Sequence edits in a minibinder against PTS sugar transporter subunit IIA

The target was PTS sugar transporter subunit IIA from Atopobiaceae, possibly a single domain of it.

Target sequence: MGTPYILLMTHGHAGEALISSSEMIVGHEEKLSALSLDPGASVESLAKKASHLLEIVGGPALVLVDVFGGTPANVAMMLSKSHEVRCVSGLNLGMLLEVLMMRGSSDDLSLRDLQRIAQSAGSAACRSFTYDDYEGR

Starting binder sequence: SIIEGFEATLRDAERVLARLEAEGNPKFADIIFDLRVIVGFFRKGIKLLKEKQPDASPEEKEIKRTDLIGLLLAKKEEFEDVLREIAQ

Predicted structure:
Amino acid sequence: MGTPYILLMTHGHAGEALISSSEMIVGHEEKLSALSLDPGASVESLAKKASHLLEIVGGPALVLVDVFGGTPANVAMMLSKSHEVRCVSGLNLGMLLEVLMMRGSSDDLSLRDLQRIAQSAGSAACRSFTYDDYEGR
Amino acid sequence: SIIEGFEATLRDAERVLARLEAEGNPKFADIIFDLRVIVGFFRKGIKLLKEKQPDASPEEKEIKRTDLIGLLLAKKEEFEDVLREIAQ
């Protein structure tokens, strides 16, 4: 399998900001972009942009979205019916970083494997901590 | 050095992974997946730590180094958890 494309779809420009943040750590990455659901934009407009991008990509893509059940997630689910796409919600920087670090690490990683990696990394990135936790160790 | 420490951890992870893959016990399938992720993450993280940043300011270099070390230390913690799970 070739290196999967990574598409971020978020309310507003959070995906673009996360790409910029990731570049601070892993540098510029190819096959990575964001689509924004702007105020006043239609669900149909987002879906058309995403479908057009995936037609150009012509191969496997992992779609990372912000909230589960939100408009970007619903568009991503519809795309997975007609494209080689798998989806993960709850996008955060930890999820994105691990996906970028892992997607080129082996030709044996399937899109399903990368989806599992993204979900696990996103969950692991969400940790509570405070000074008192370190004192009580 | 810190990089040498991560390289040692990577070699340990590679040895454990190879052993479990050779054994072929299906009860370790999820552990083997986790170890493959750990190995790949360490390889990439160490590579990034070694990359030159000729256009970066000293401050930018230190931030990237600090962040990569933090990510690798968190992944080392995951490896240690996997080792404890194997020992059970």

All structures and binding effects were predicted rather than measured, and may be mistaken.

1. With D30E, F33P, V37P and I63G, the starting design was predicted to remain by far the better binder. The binder shifted, losing the salt bridge from position 30 to target R116 and the packing of F33 against target D113, R116 and I117. Two prolines probably distorted helix 2, which carried these contacts.

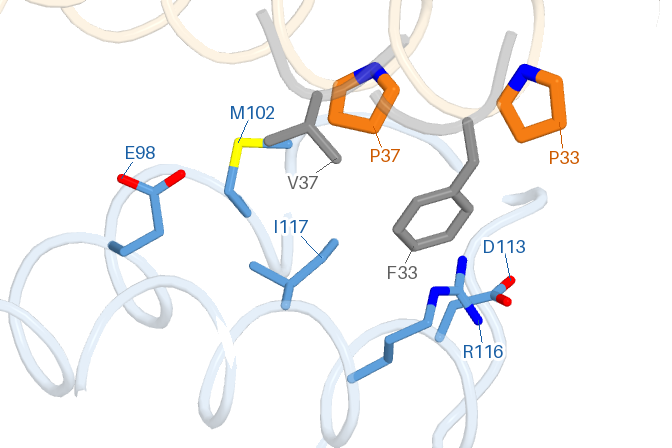
V37P and F33P near target M102, R116 and I117, with old side chains gray, new ones orange and target residues blue. Dashes in these pictures mark polar contacts in a single prediction; the text follows the consensus of the predictions, so the two can differ.

2. F33Y, R36L, D67F and K75Q seemed to diminish predicted affinity greatly. Y33 no longer reached target I117, and neutral Q75 lost the salt bridge to target E98. Bridges to target R116 and R127 also disappeared, and the added contact of F67 with target L97 evidently did not compensate.

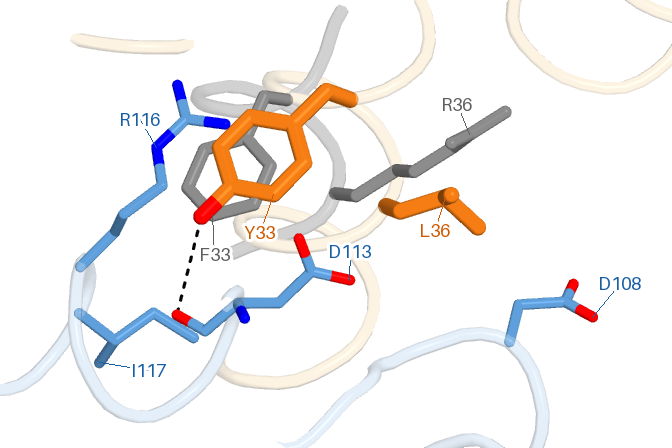
F33Y and R36L near target D108, D113, R116 and I117.

3. Once the binder acquired D34N, V37T, F41I and L48E, the modelled complex was less stable. T37 and I41 retained their predecessors' partners, but E48 only grazed target V26, against which leucine had rested. Placing polar groups at 37 and 48 beside hydrophobic target side chains may have been costly.

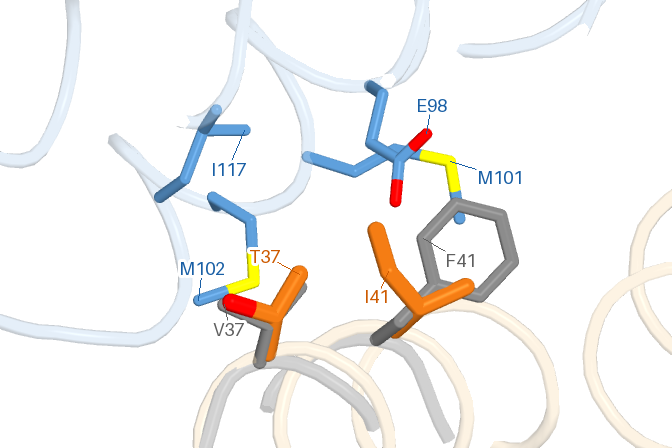
F41I and V37T near target E98, M101, M102 and I117.

4. The effect of F33Y, V37K and F41Y was to reduce predicted binding sharply. No reliable pose emerged, so the new contacts were unknown. All three edits put polar or charged groups on the helix 2 face that had covered target M101, M102 and I117, where burying them would plausibly be unfavorable.

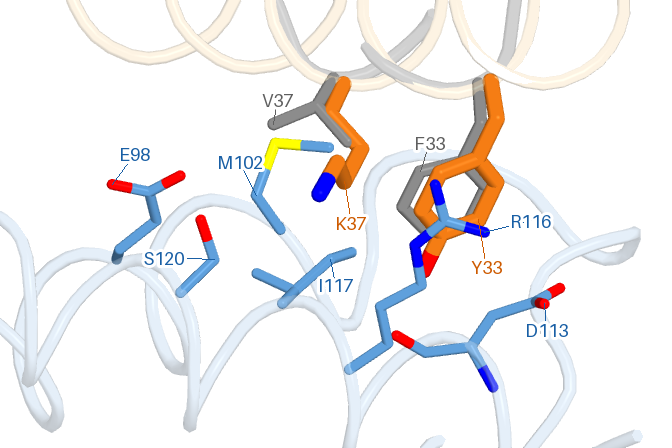
F33Y and V37K, laid onto the earlier design's pose, near target M102, R116 and I117.

5. When F33Y, F41M and K64L were applied, the association was expected to weaken. Y33 kept only target R116 of its three partners, and L64 moved from target I25 to M24. M41 held target E98 and M101 and added M102, so the poorer fit at 33 was one possible cause.

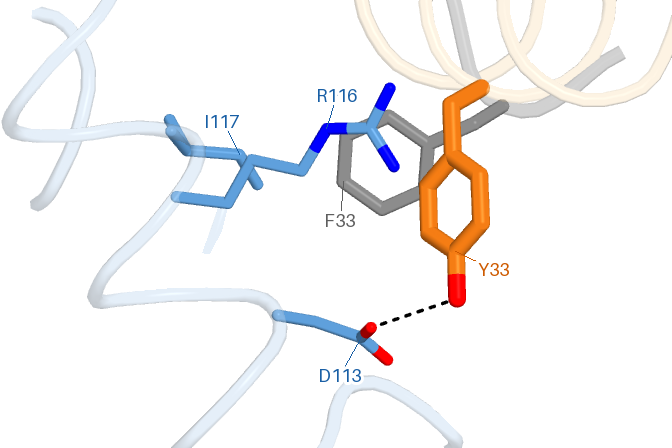
F33Y near target D113, R116 and I117.

6. For A29V, R43K, K44S and E62S, the prediction was stronger binding. On helix 2, S44 still lay against target M101, as lysine had, and its short polar side chain allowed a hydrogen bond to that residue's backbone. Binder L48 also gained contact with target M101. The other edited positions made no lasting target contact, though none could be excluded as a contributor. All four edits were carried forward.

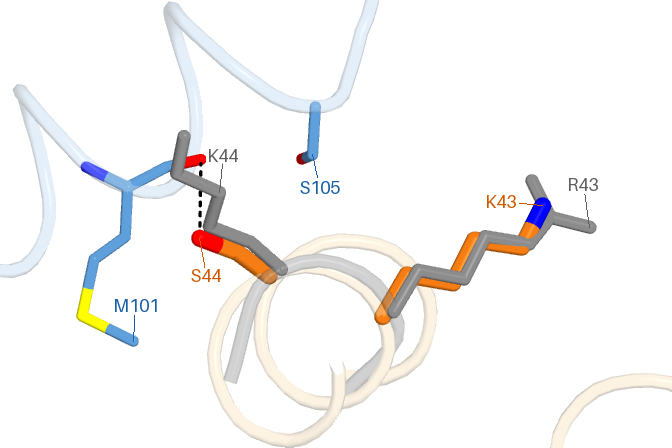
K44S and R43K near target M101 and S105.

7. With F33H, F41Y, G45M and E78L, the best design so far was predicted to remain much the better binder. The variant could not be placed with confidence. Both interface phenylalanines had become more polar, and methionine may have crowded a site where glycine had just brushed target M101.

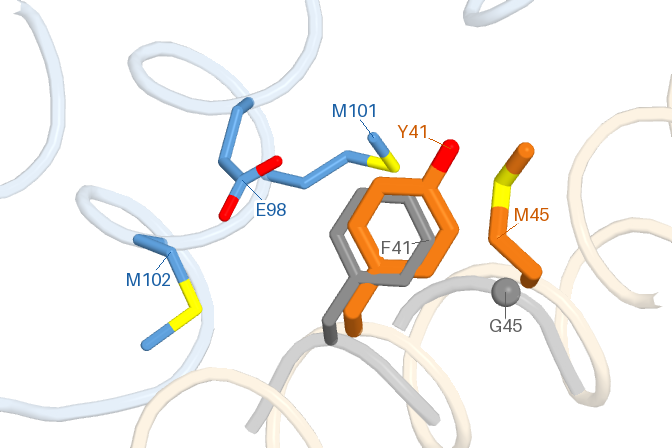
F41Y and G45M near target E98, M101 and M102.

8. S44E, D67A and E78S seemed to enhance predicted affinity. E44 gave up the backbone hydrogen bond but stayed against target M101. On helix 3, A67 met target I25 as aspartate had, perhaps more favorably without a charge beside that hydrophobic residue, while S78 lost only a marginal contact. Binder D34 gained a salt bridge to target R116, and binder F41 reached target M102. All three edits were retained.

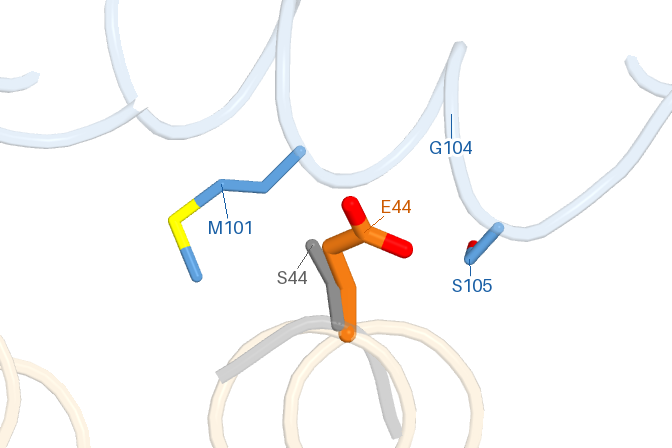
S44E near target M101, G104 and S105.

9. After the binder acquired T9I, Q53N, A67T and V82A, the modelled complex was about as stable as before. Only position 67 touched the target, and threonine, also small and uncharged, preserved its contact with target I25. The edits were not kept.

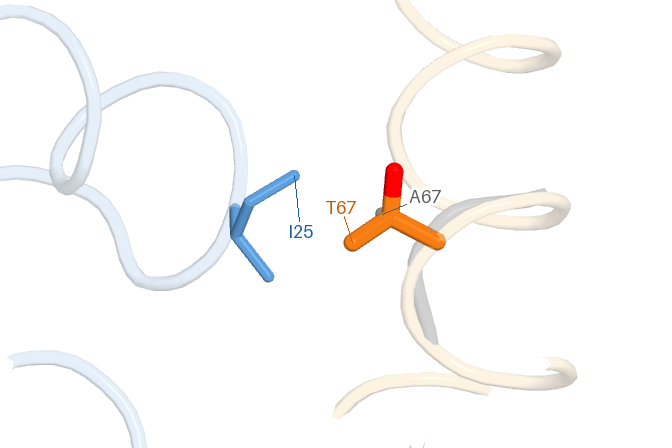
A67T near target I25.

10. What F33T, F41N, I63M and L71I did was to lower predicted binding substantially. T33 left the interface, N41 scarcely reached target E98, M101 and M102, and both salt bridges to target R116 vanished. M63 and I71 settled against target M24 and M101, respectively, but apparently could not replace two broad aromatic surfaces.

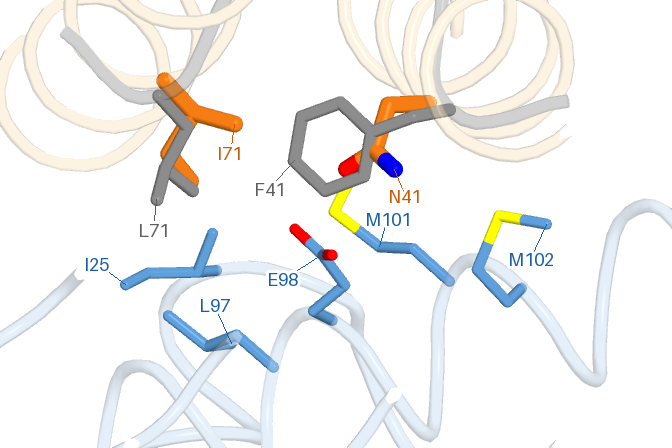
F41N and L71I near target L97, E98, M101 and M102.

11. When K43R, E44Q and A67T were applied, binding was expected to persist essentially unchanged. R43 stayed clear of the target, T67 remained on target I25, and Q44 touched target G104 as well as M101. The negative charge at 44 thus appeared dispensable, and the best design so far stood.

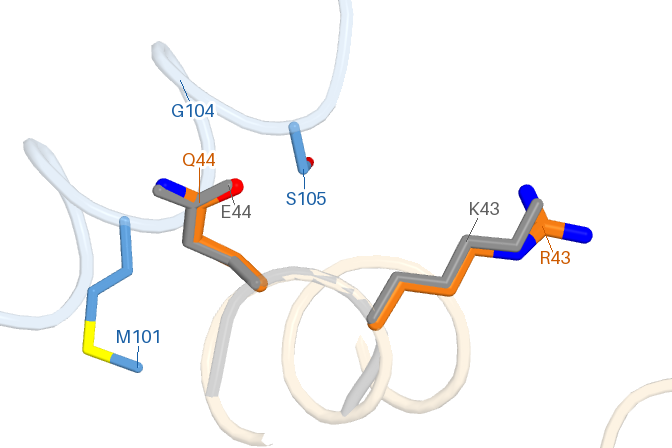
E44Q and K43R near target M101, G104 and S105.

12. For K43R, E44M, S62E and A67D, the prediction was much weaker binding. M44 extended from target M101 to G104 and S105, but binder F41 lost target M102. Positions 43 and 62 remained out of contact. Returning a charge beside target I25 may have hurt, although the contacts did not explain so large a decline.

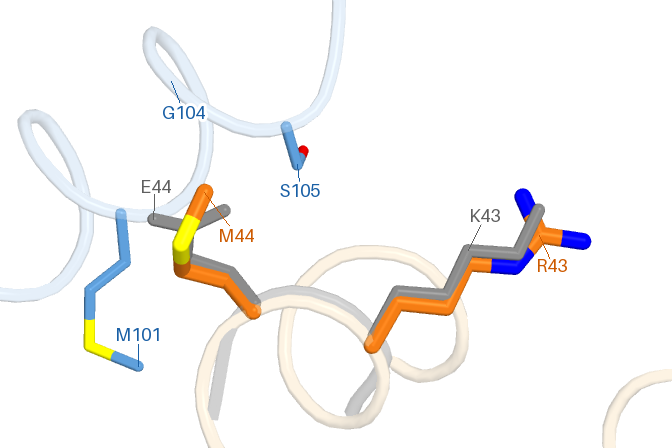
E44M and K43R near target M101, G104 and S105.

13. With V16T, E44K and E59S, the best design so far was predicted to be roughly matched, and it stayed in place. Positions 16 and 59 did not engage the target, and K44 lay against target M101 as glutamate had. Tolerance of this charge reversal suggested that the gain in variant 6 had not come simply from removing lysine.

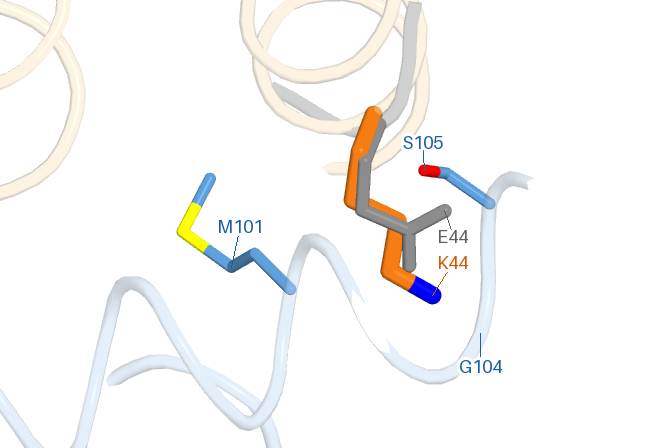
E44K near target M101, G104 and S105.

14. F33A, K64W and L71M seemed to diminish predicted affinity severely. W64 kept target I25 and M71 closed on target L97, but A33 lost all the phenylalanine's contacts. As in variant 10, both salt bridges to target R116 broke, suggesting that the ring helped seat this end of helix 2.

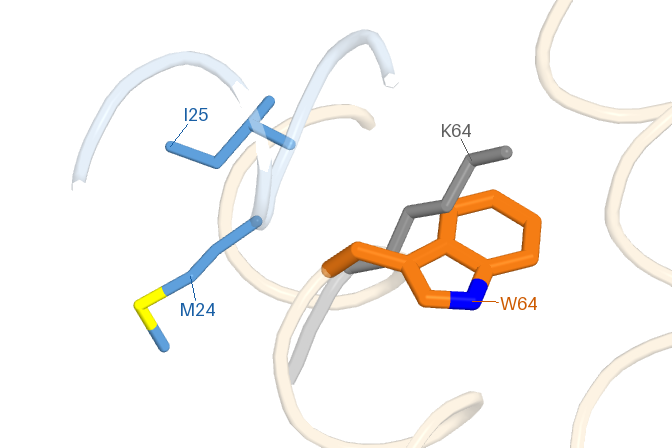
K64W near target M24 and I25.

15. Once the binder acquired R36Y, F41L, K64Y and K75R, the modelled complex was far less stable. Y36 gained packing against target M102 and L109 and a hydrogen bond to target S106, while L41 and R75 kept their partners. Y64 traded target I25 for M24, and binder L48 lost target M101. These modest losses hardly explained the outcome, though leucine may have fitted less well than a flat ring.

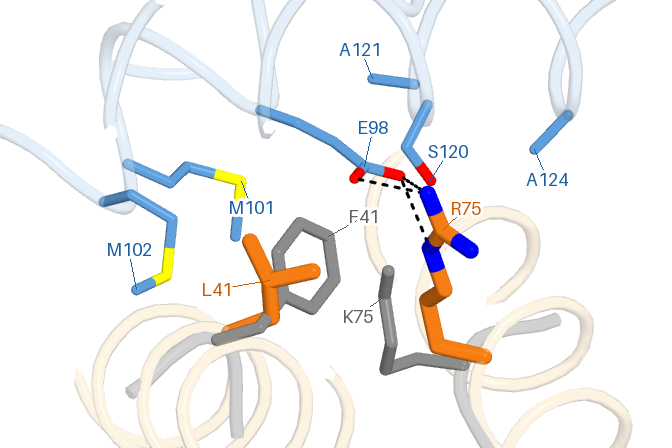
F41L and K75R near target E98, M101, M102 and S120.

16. The effect of F33Y, E44A, A74M and K75R was to reduce predicted binding greatly. Y33 and R75 formed hydrogen bonds to target D113 and S120, respectively, M74 met target A124, and A44 stayed on target M101. However, Y33 lost target I117, binder V37 lost target M102, and binder D30 lost its bridge to target R116. The new contacts apparently could not offset this loosening of helix 2.

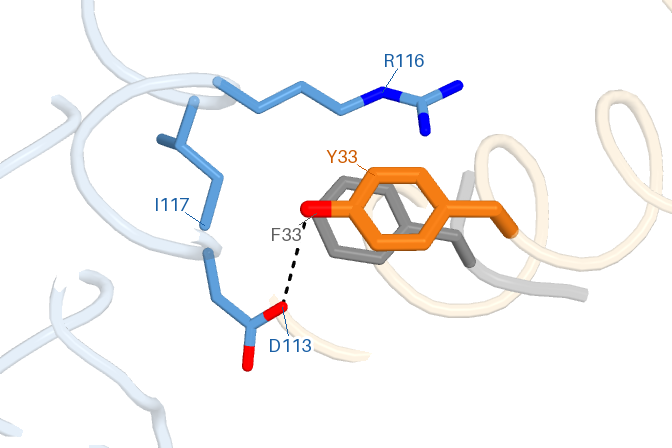
F33Y near target D113, R116 and I117.

Variant 8 was the best design overall, predicted with a confident interface to bind far better than the start. It carried A29V, R43K, K44E, E62S, D67A and E78S.

Final binder sequence: SIIEGFEATLRDAERVLARLEAEGNPKFVDIIFDLRVIVGFFKEGIKLLKEKQPDASPEEKSIKRTALIGLLLAKKESFEDVLREIAQ

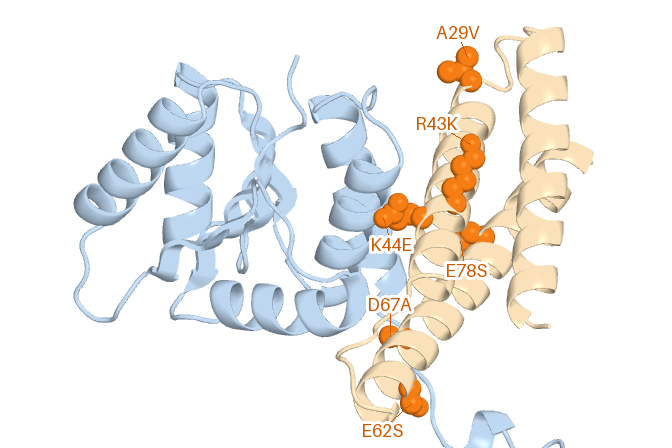
The final complex, with the target pale blue, the binder pale orange and side chains that differ from the start as orange spheres.

The predictions favored a hydrophobic face on binder helix 2, with F33 against target D113, R116 and I117, V37 against target M102 and I117, F41 against target E98, M101 and M102, and L48 against target M101. Every variant replacing one of these fared worse, although no edit was tested alone. Around this face, the favored design paired acidic D30 and D34 with target R116, basic K75 with target E98, and acidic E77 with target R127. Target I25 was covered by binder K64, L68 and a small uncharged residue at 67, either alanine or threonine. Position 44 accepted polar side chains of either charge or none. The models argued against prolines in helix 2, polar or smaller replacements on its hydrophobic face, including tyrosine for phenylalanine, and extra peripheral contacts gained at that face's expense.